The target is an SDR family oxidoreductase from Phycisphaerae.

Target sequence: MNTIVTGAGSGIGRALAVELAARGHSLALVGRSTEKLHGTATACAAANAGCRALVMAGDLADSAFAAGVVDRTAAELGGIDVLVNCAGVAPHVPIEGTDEDVLEEAFLNNTFGPAFLIVRAWPHFLQRKSGCVVNVSSLASSDPFQGFFAYAASKAALDSFVRSMHREGGRHGIRAFSVNPGAVETPLLRSNFPLKVVPASAALAPEAVAMLIVDCIEGRREADRGRTIEIRK

Starting minibinder: NIYAAQIEHAKARLGLSLEEQRNAVIQLYNLLRESEEHPEEFTDEEVAAIREWYVAAKPKWKAALAERRRRRAESRERYGGGRGRR

The predicted pose of the binder on its target:
Amino acid sequence: MNTIVTGAGSGIGRALAVELAARGHSLALVGRSTEKLHGTATACAAANAGCRALVMAGDLADSAFAAGVVDRTAAELGGIDVLVNCAGVAPHVPIEGTDEDVLEEAFLNNTFGPAFLIVRAWPHFLQRKSGCVVNVSSLASSDPFQGFFAYAASKAALDSFVRSMHREGGRHGIRAFSVNPGAVETPLLRSNFPLKVVPASAALAPEAVAMLIVDCIEGRREADRGRTIEIRK
Amino acid sequence: NIYAAQIEHAKARLGLSLEEQRNAVIQLYNLLRESEEHPEEFTDEEVAAIREWYVAAKPKWKAALAERRRRRAESRERYGGGRGRR
Repeated sequence: MNTIVTGAGSGIGRALAVELAARGHSLALVGRSTEKLHGTATACAAANAGCRALVMAGDLADSAFAAGVVDRTAAELGGIDVLVNCAGVAPHVPIEGTDEDVLEEAFLNNTFGPAFLIVRAWPHFLQRKSGCVVNVSSLASSDPFQGFFAYAASKAALDSFVRSMHREGGRHGIRAFSVNPGAVETPLLRSNFPLKVVPASAALAPEAVAMLIVDCIEGRREADRGRTIEIRK
Repeated sequence: NIYAAQIEHAKARLGLSLEEQRNAVIQLYNLLRESEEHPEEFTDEEVAAIREWYVAAKPKWKAALAERRRRRAESRERYGGGRGRR
């Protein structure tokens, strides 16, 4: 299978990329840091020496870059089977401190980037009568903690995208899932909460979330098509 | 205390990538608000340092956002062409 993984340089995206490599996927590794993406590509090769991994560094909020991710994946790997949207930011700012820059960051990274990829990938899925999209959302999308006003709203859009993809794509063999974890031991979590605030024992391993995504891809979560799947520590 | 850990975290991130510096600007803003609401939890030196770092870092973050907007606009013009002429 040919799989695009965003946020592939760290956290859930990196853990997922390594797991998919071991399962024989060809990968498009997408993120902002070329160095982190090459680190993931090296880890994928260690898990499966035969793994083909494309490294694509750029800004997914740039619609031309996002289109290029899909186009290059289709051309160089011979198609696209799976899109996993793991990239995101989590600004932790109370409502009264939230300005247009905080909102823009949240929605560009968490909402528009995935939307651009989904829209560009959609004709490929329709042509093949097959496709799988997994959006990494959050428990915060329906139950936000204090300070997650912008973040939670931006992630709730991903849950809605999954319902739309199911409504419009189900009869075309297109499957869509939203995976909504609580705290996960990732740089994203630690960007807001040092270990003294949220101890490691209170966070999911990124591998646990990655394996749930694999279950969605491999057809073990079919009752959850078009829905959110919550995962808690 | 939890503010001391957060101060150290924000300081460390200012020396890293622009993405980490953006996260640090947000964290510094929140620390300044906490220092106004819970002044007994902060020393004067801590508040002065947080303010100094915030004032220095915020314009850089704002400039980075403006540059991102510019690059996105330029990319849409090259890629999307004539659709945007209204």

All structures and outcomes here come from comparing computed models, not from measurement.

## Candidate 1

L65P + R69I + S75G lowers predicted affinity, and no reliable pose emerges. In the starting binder's third helix, Leu65 rests on the target's Asp101, Arg69 pairs with Asp101 and Glu104, and Ser75 hydrogen-bonds to Asp62. Proline and glycine may also destabilize that helix.

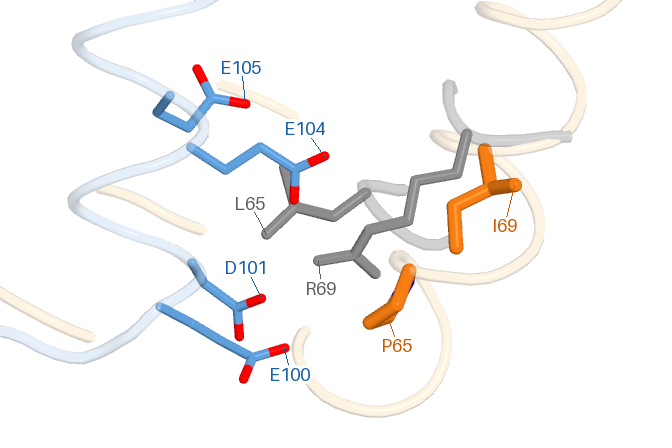
R69I and L65P, overlaid on the earlier pose near target Asp101 and Glu104, with old side chains gray, new ones orange and target residues blue. In every panel, a dashed line is a polar contact in that particular model; the text goes by what most predictions agree on, which may be fewer bonds.

## Candidate 2

Under E19Y + R69L + R72N, predicted affinity goes down and the binder's placement is uncertain. Its Glu19 only grazed the target's Arg32, but Arg72 lay against Ala61, Asp62 and Leu108, hydrogen-bonding to the Ala61 backbone. Losing that reach along with Arg69's salt bridges may be responsible.

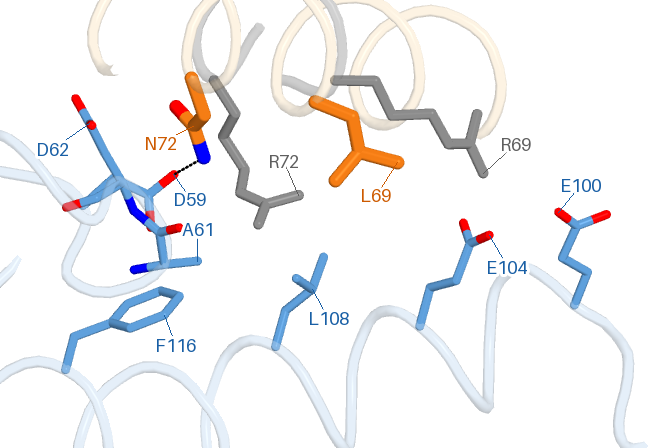
R72N and R69L near target Ala61, Asp62, Glu104 and Leu108.

## Candidate 3

The R22N + R33Y + Y79Q variant is predicted to bind worse, with no dependable pose. It gives up the arginines paired with the target's Glu105 and Glu96, plus a tyrosine that covered Ala64 and Ala67 and hydrogen-bonded to Arg120. The individual costs cannot be separated.

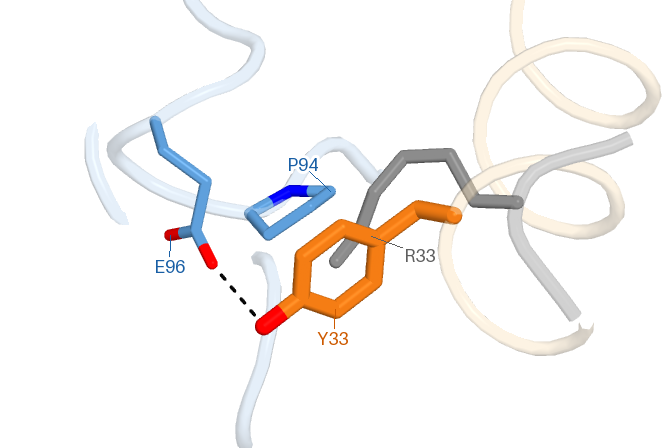
R33Y beside target Pro94 and Glu96.

## Candidate 4

The predicted outcome for I26N, against the starting binder, is a gain. In the second helix, isoleucine touched the target's Pro91 and Val93; asparagine keeps only Val93. Elsewhere, binder Gln6 reaches target Val197 and Asn23 hydrogen-bonds to Ser191, while Arg13 and Arg68 lose contacts. The benefit may come from a shift in seating. This becomes the working design.

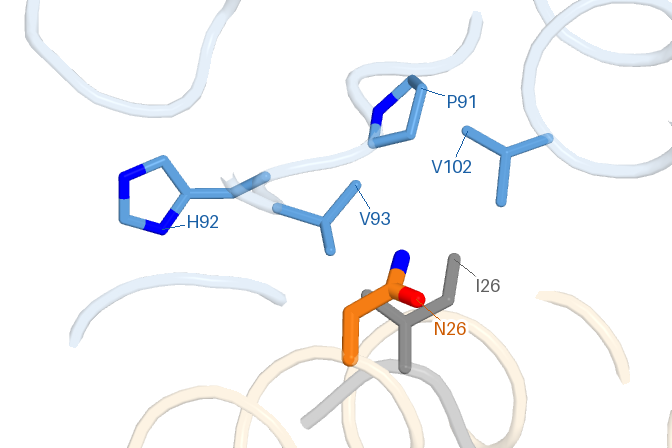
I26N beside target Pro91 and Val93.

## Candidate 5

A5E + N23T + Y29R sharply lowers predicted affinity, leaving no credible pose. The binder's Ala5 touched target Lys196, Asn23 bonded to Ser191, and Tyr29 covered Val93, Pro94 and Gly97. Arginine plausibly suits that nonpolar patch poorly, though any of the swaps could contribute.

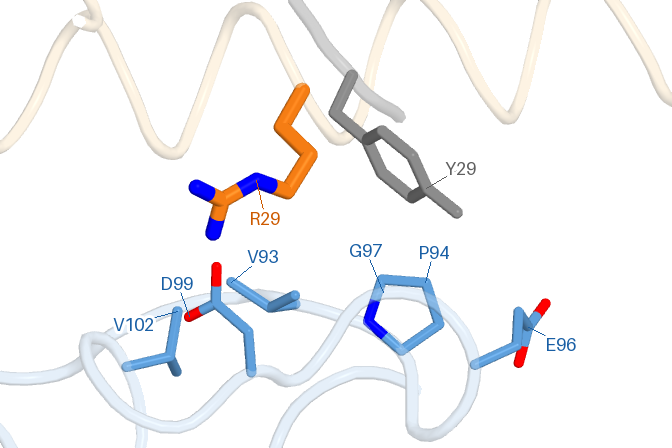
Y29R near target Val93, Pro94 and Gly97.

## Candidate 6

Under Q6M + E19D + G80Y, predicted affinity goes up. In the first helix, Met6 adds the target's Pro194 to glutamine's Val197 contact, a sensible hydrophobic match. Binder Asp19 loses glutamate's salt bridge to target Arg32, and Tyr80 brushes Ser63 where glycine had no stable partner. Credit is uncertain, and all three carry forward.

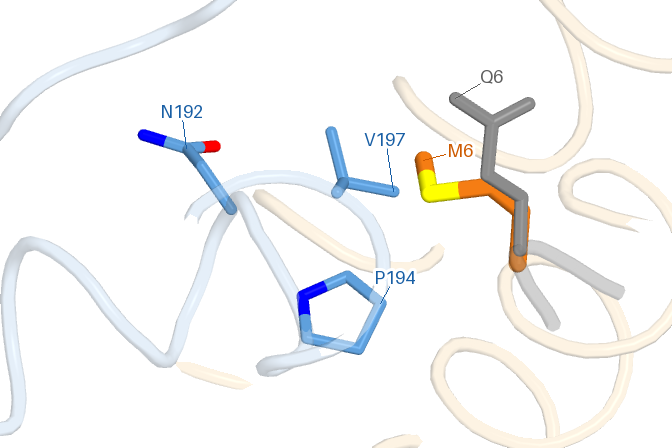
Q6M near target Pro194 and Val197.

## Candidate 7

The R22M + K62N + R69F variant is expected to bind about equally. Binder Met22 extends arginine's packing from target Val89 to Pro91. Asn62 trades salt bridges with Asp99 and Asp101 for a hydrogen bond to Asp101, and Phe69 abandons its acidic partners for Leu108. New packing may offset lost charge pairing. The working design stays.

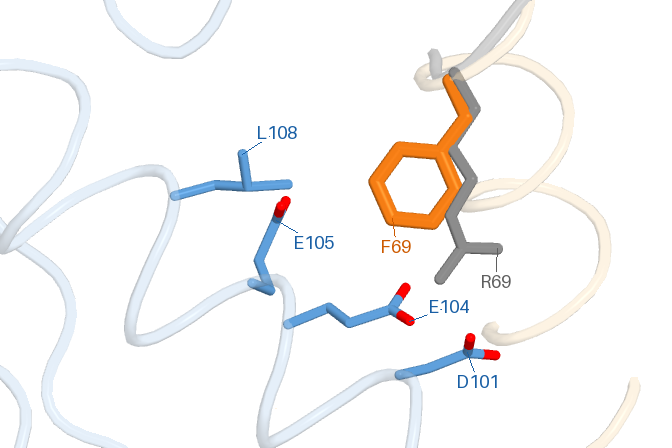
R69F near target Asp101, Glu104 and Leu108.

## Candidate 8

Against the working design, the predicted result of A5L + H9F + R69H is a loss. Binder Leu5 adds target Pro194 to its Lys196 contact, but Phe9 cannot make histidine's hydrogen bond to the Arg190 backbone. His69 replaces salt bridges with a hydrogen bond to Glu104. The polar losses may outweigh the added packing.

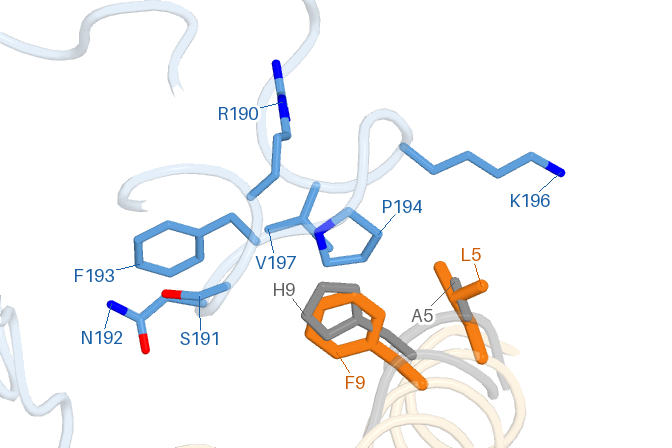
H9F and A5L along the target stretch from Arg190 to Val197.

## Candidate 9

N26Q + R69P greatly lowers predicted affinity, and the pose is unresolved. Glutamine lengthens the side chain facing the target's Val93, while proline removes the bridges to Asp101 and Glu104. Proline probably distorts the third helix too, so this says little about glutamine.

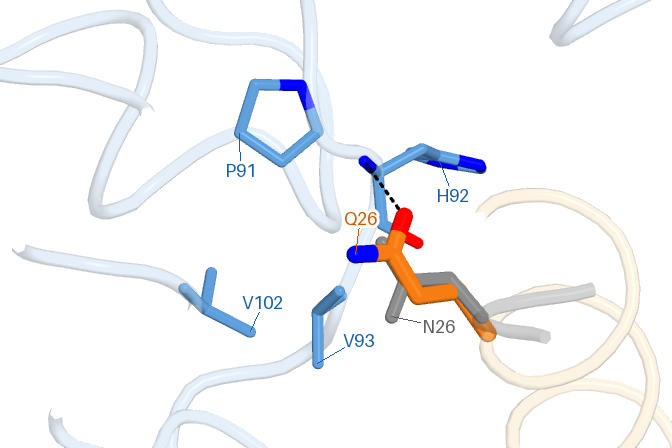
N26Q near target Pro91, His92 and Val93.

## Candidate 10

Under H9F + R13D + R83E, predicted affinity falls. The binder's His9 and Arg13 both hydrogen-bonded to the target's Arg190 backbone; Phe9 only packs, and Asp13 makes no lasting contact. Glu83 removes a like-charge encounter with target Arg120 but gains no partner. The missing backbone bonds are a likely cost.

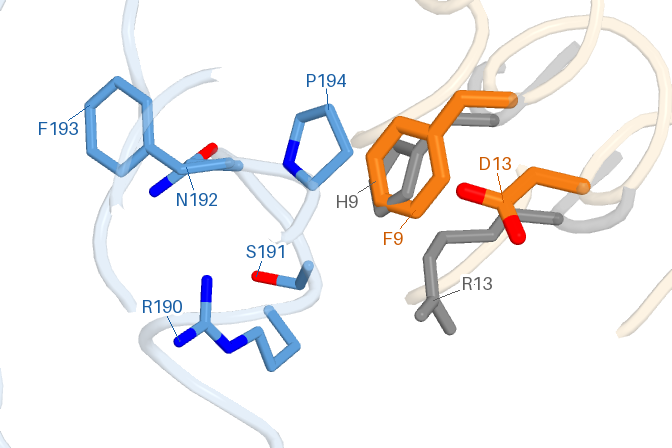
H9F and R13D near target Arg190 and Ser191.

## Candidate 11

The H9N + R33Y variant is predicted to bind better. Binder Asn9 packs less than histidine, but keeps the bond to the target's Arg190 backbone and adds one to Ser191, suggesting that a small amide fits this backbone edge. Tyr33 exchanges the Glu96 salt bridge for packing on Pro94 and Glu96. Both enter the working design, with neither tested alone.

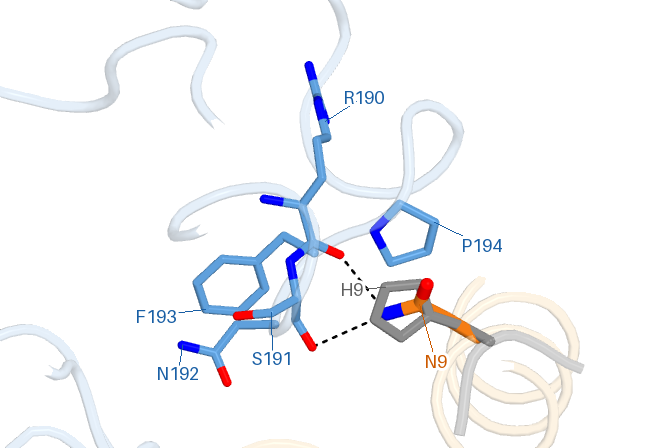
H9N beside target Arg190, Ser191 and Pro194.

## Candidate 12

For N26L + R76H + Y80M, the computed outcome is a loss. Binder Leu26 settles against target Pro91, Val93 and Val102, which asparagine only skimmed. His76, like the arginine before it, makes little contact, and Met80 loses tyrosine's hold on Ala64. As with isoleucine, more hydrophobic contact at position 26 accompanies a poorer prediction.

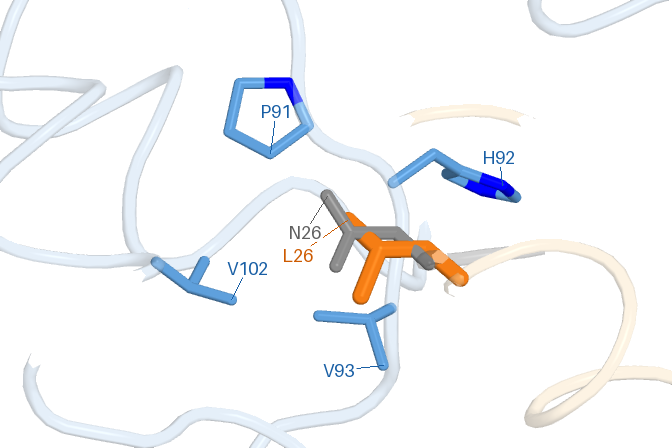
N26L near target Pro91, Val93 and Val102.

## Candidate 13

E20D + R68H lowers predicted affinity substantially. Neither acid at binder position 20 holds a target contact. His68 hydrogen-bonds to the target's Asp59 and escapes the like charge of Arg32, but loses arginine's bridge to Glu105. That bridge is absent from some well-performing designs too, so the contacts do not explain so large a drop.

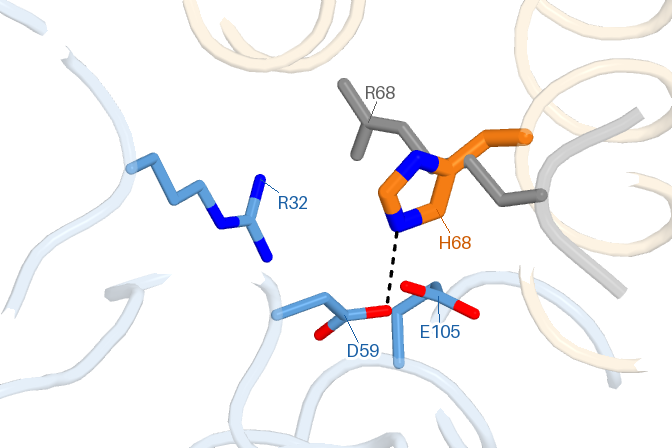
R68H among target Arg32, Asp59 and Glu105.

## Candidate 14

Under K62I, predicted affinity goes down. The binder's lysine formed a salt bridge with target Asp101, which isoleucine hardly reaches. This lone swap suggests that the acid wants a polar partner, consistent with asparagine being tolerated in candidate 7.

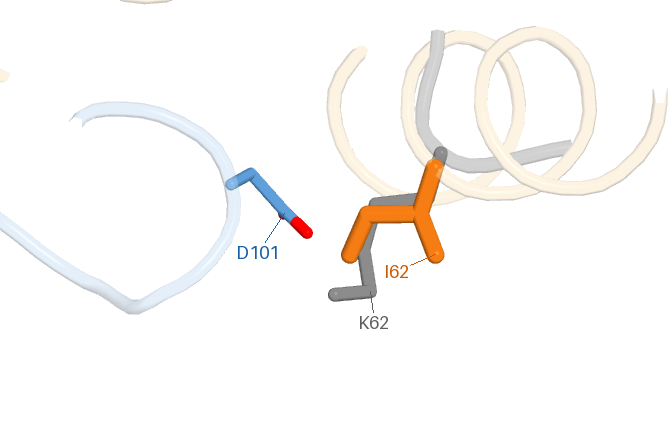
K62I beside target Asp101.

## Candidate 15

The I7L + Y33R + R69K variant binds better, according to the prediction. Binder position 7 stays off the interface, Arg33 gives up target Pro94 to restore the Glu96 salt bridge, and Lys69 keeps arginine's bridges to Asp101 and Glu104. Binder Asn26 and Asn30 also regain target Val93 and His92. No swap can be singled out, and all are kept.

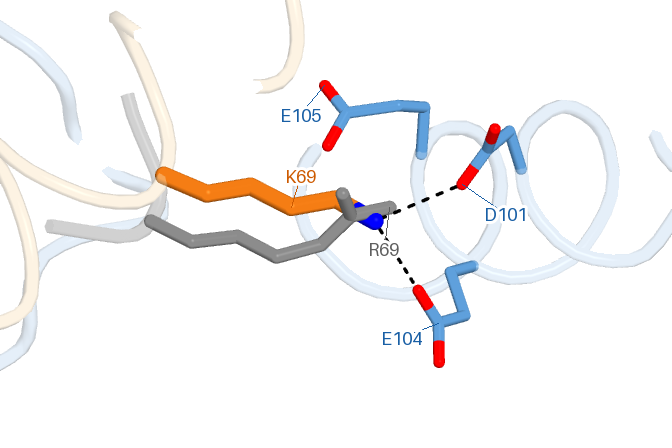
R69K near target Asp101 and Glu104.

## What this target wants

Candidate 15 is the best design, with a confidently modelled interface and much better predicted binding than the start. Its net changes are Q6M + I7L + H9N + E19D + I26N + R69K + G80Y.

Final sequence: NIYAAMLENAKARLGLSLDEQRNAVNQLYNLLRESEEHPEEFTDEEVAAIREWYVAAKPKWKAALAERKRRRAESRERYYGGRGRR

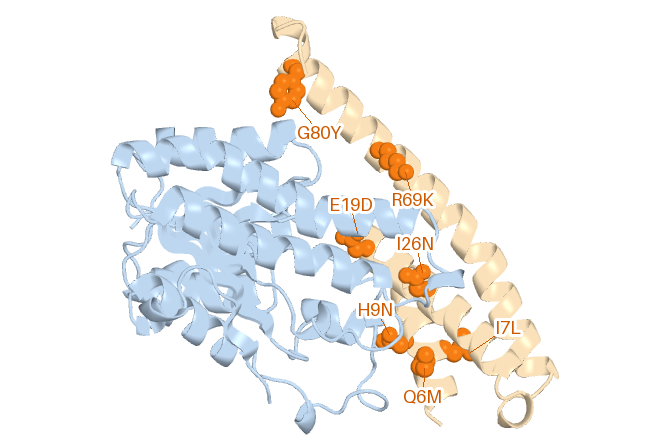
The final complex, with the target pale blue, the binder pale orange and side chains changed from the start as orange spheres.

The predictions favor hydrogen-bond donors at binder positions 9, 13, 23 and 27, facing the target's Arg190 to Asn192, with methionine at 6 against Val197. Along the second helix, they favor asparagine over isoleucine at 26 and retain Tyr29 over target Val93, Pro94 and Gly97. Both arginine and tyrosine at 33 appear in improved designs, facing Glu96.

On the third helix, the favored pattern is basic side chains at 62, 69 and 72 against the target's Asp59, Asp99, Asp101, Glu104 and Glu105, although Asn62 and Phe69 are tolerated alongside Met22. Arg68 is worth keeping despite its unclear role, as are Tyr79 and Tyr80 over target Ala64.

The predictions argue most directly against isoleucine at 26 or 62. Phenylalanine at 9, histidine at 68 and prolines in the third helix also look best avoided, though each was tried only alongside other swaps.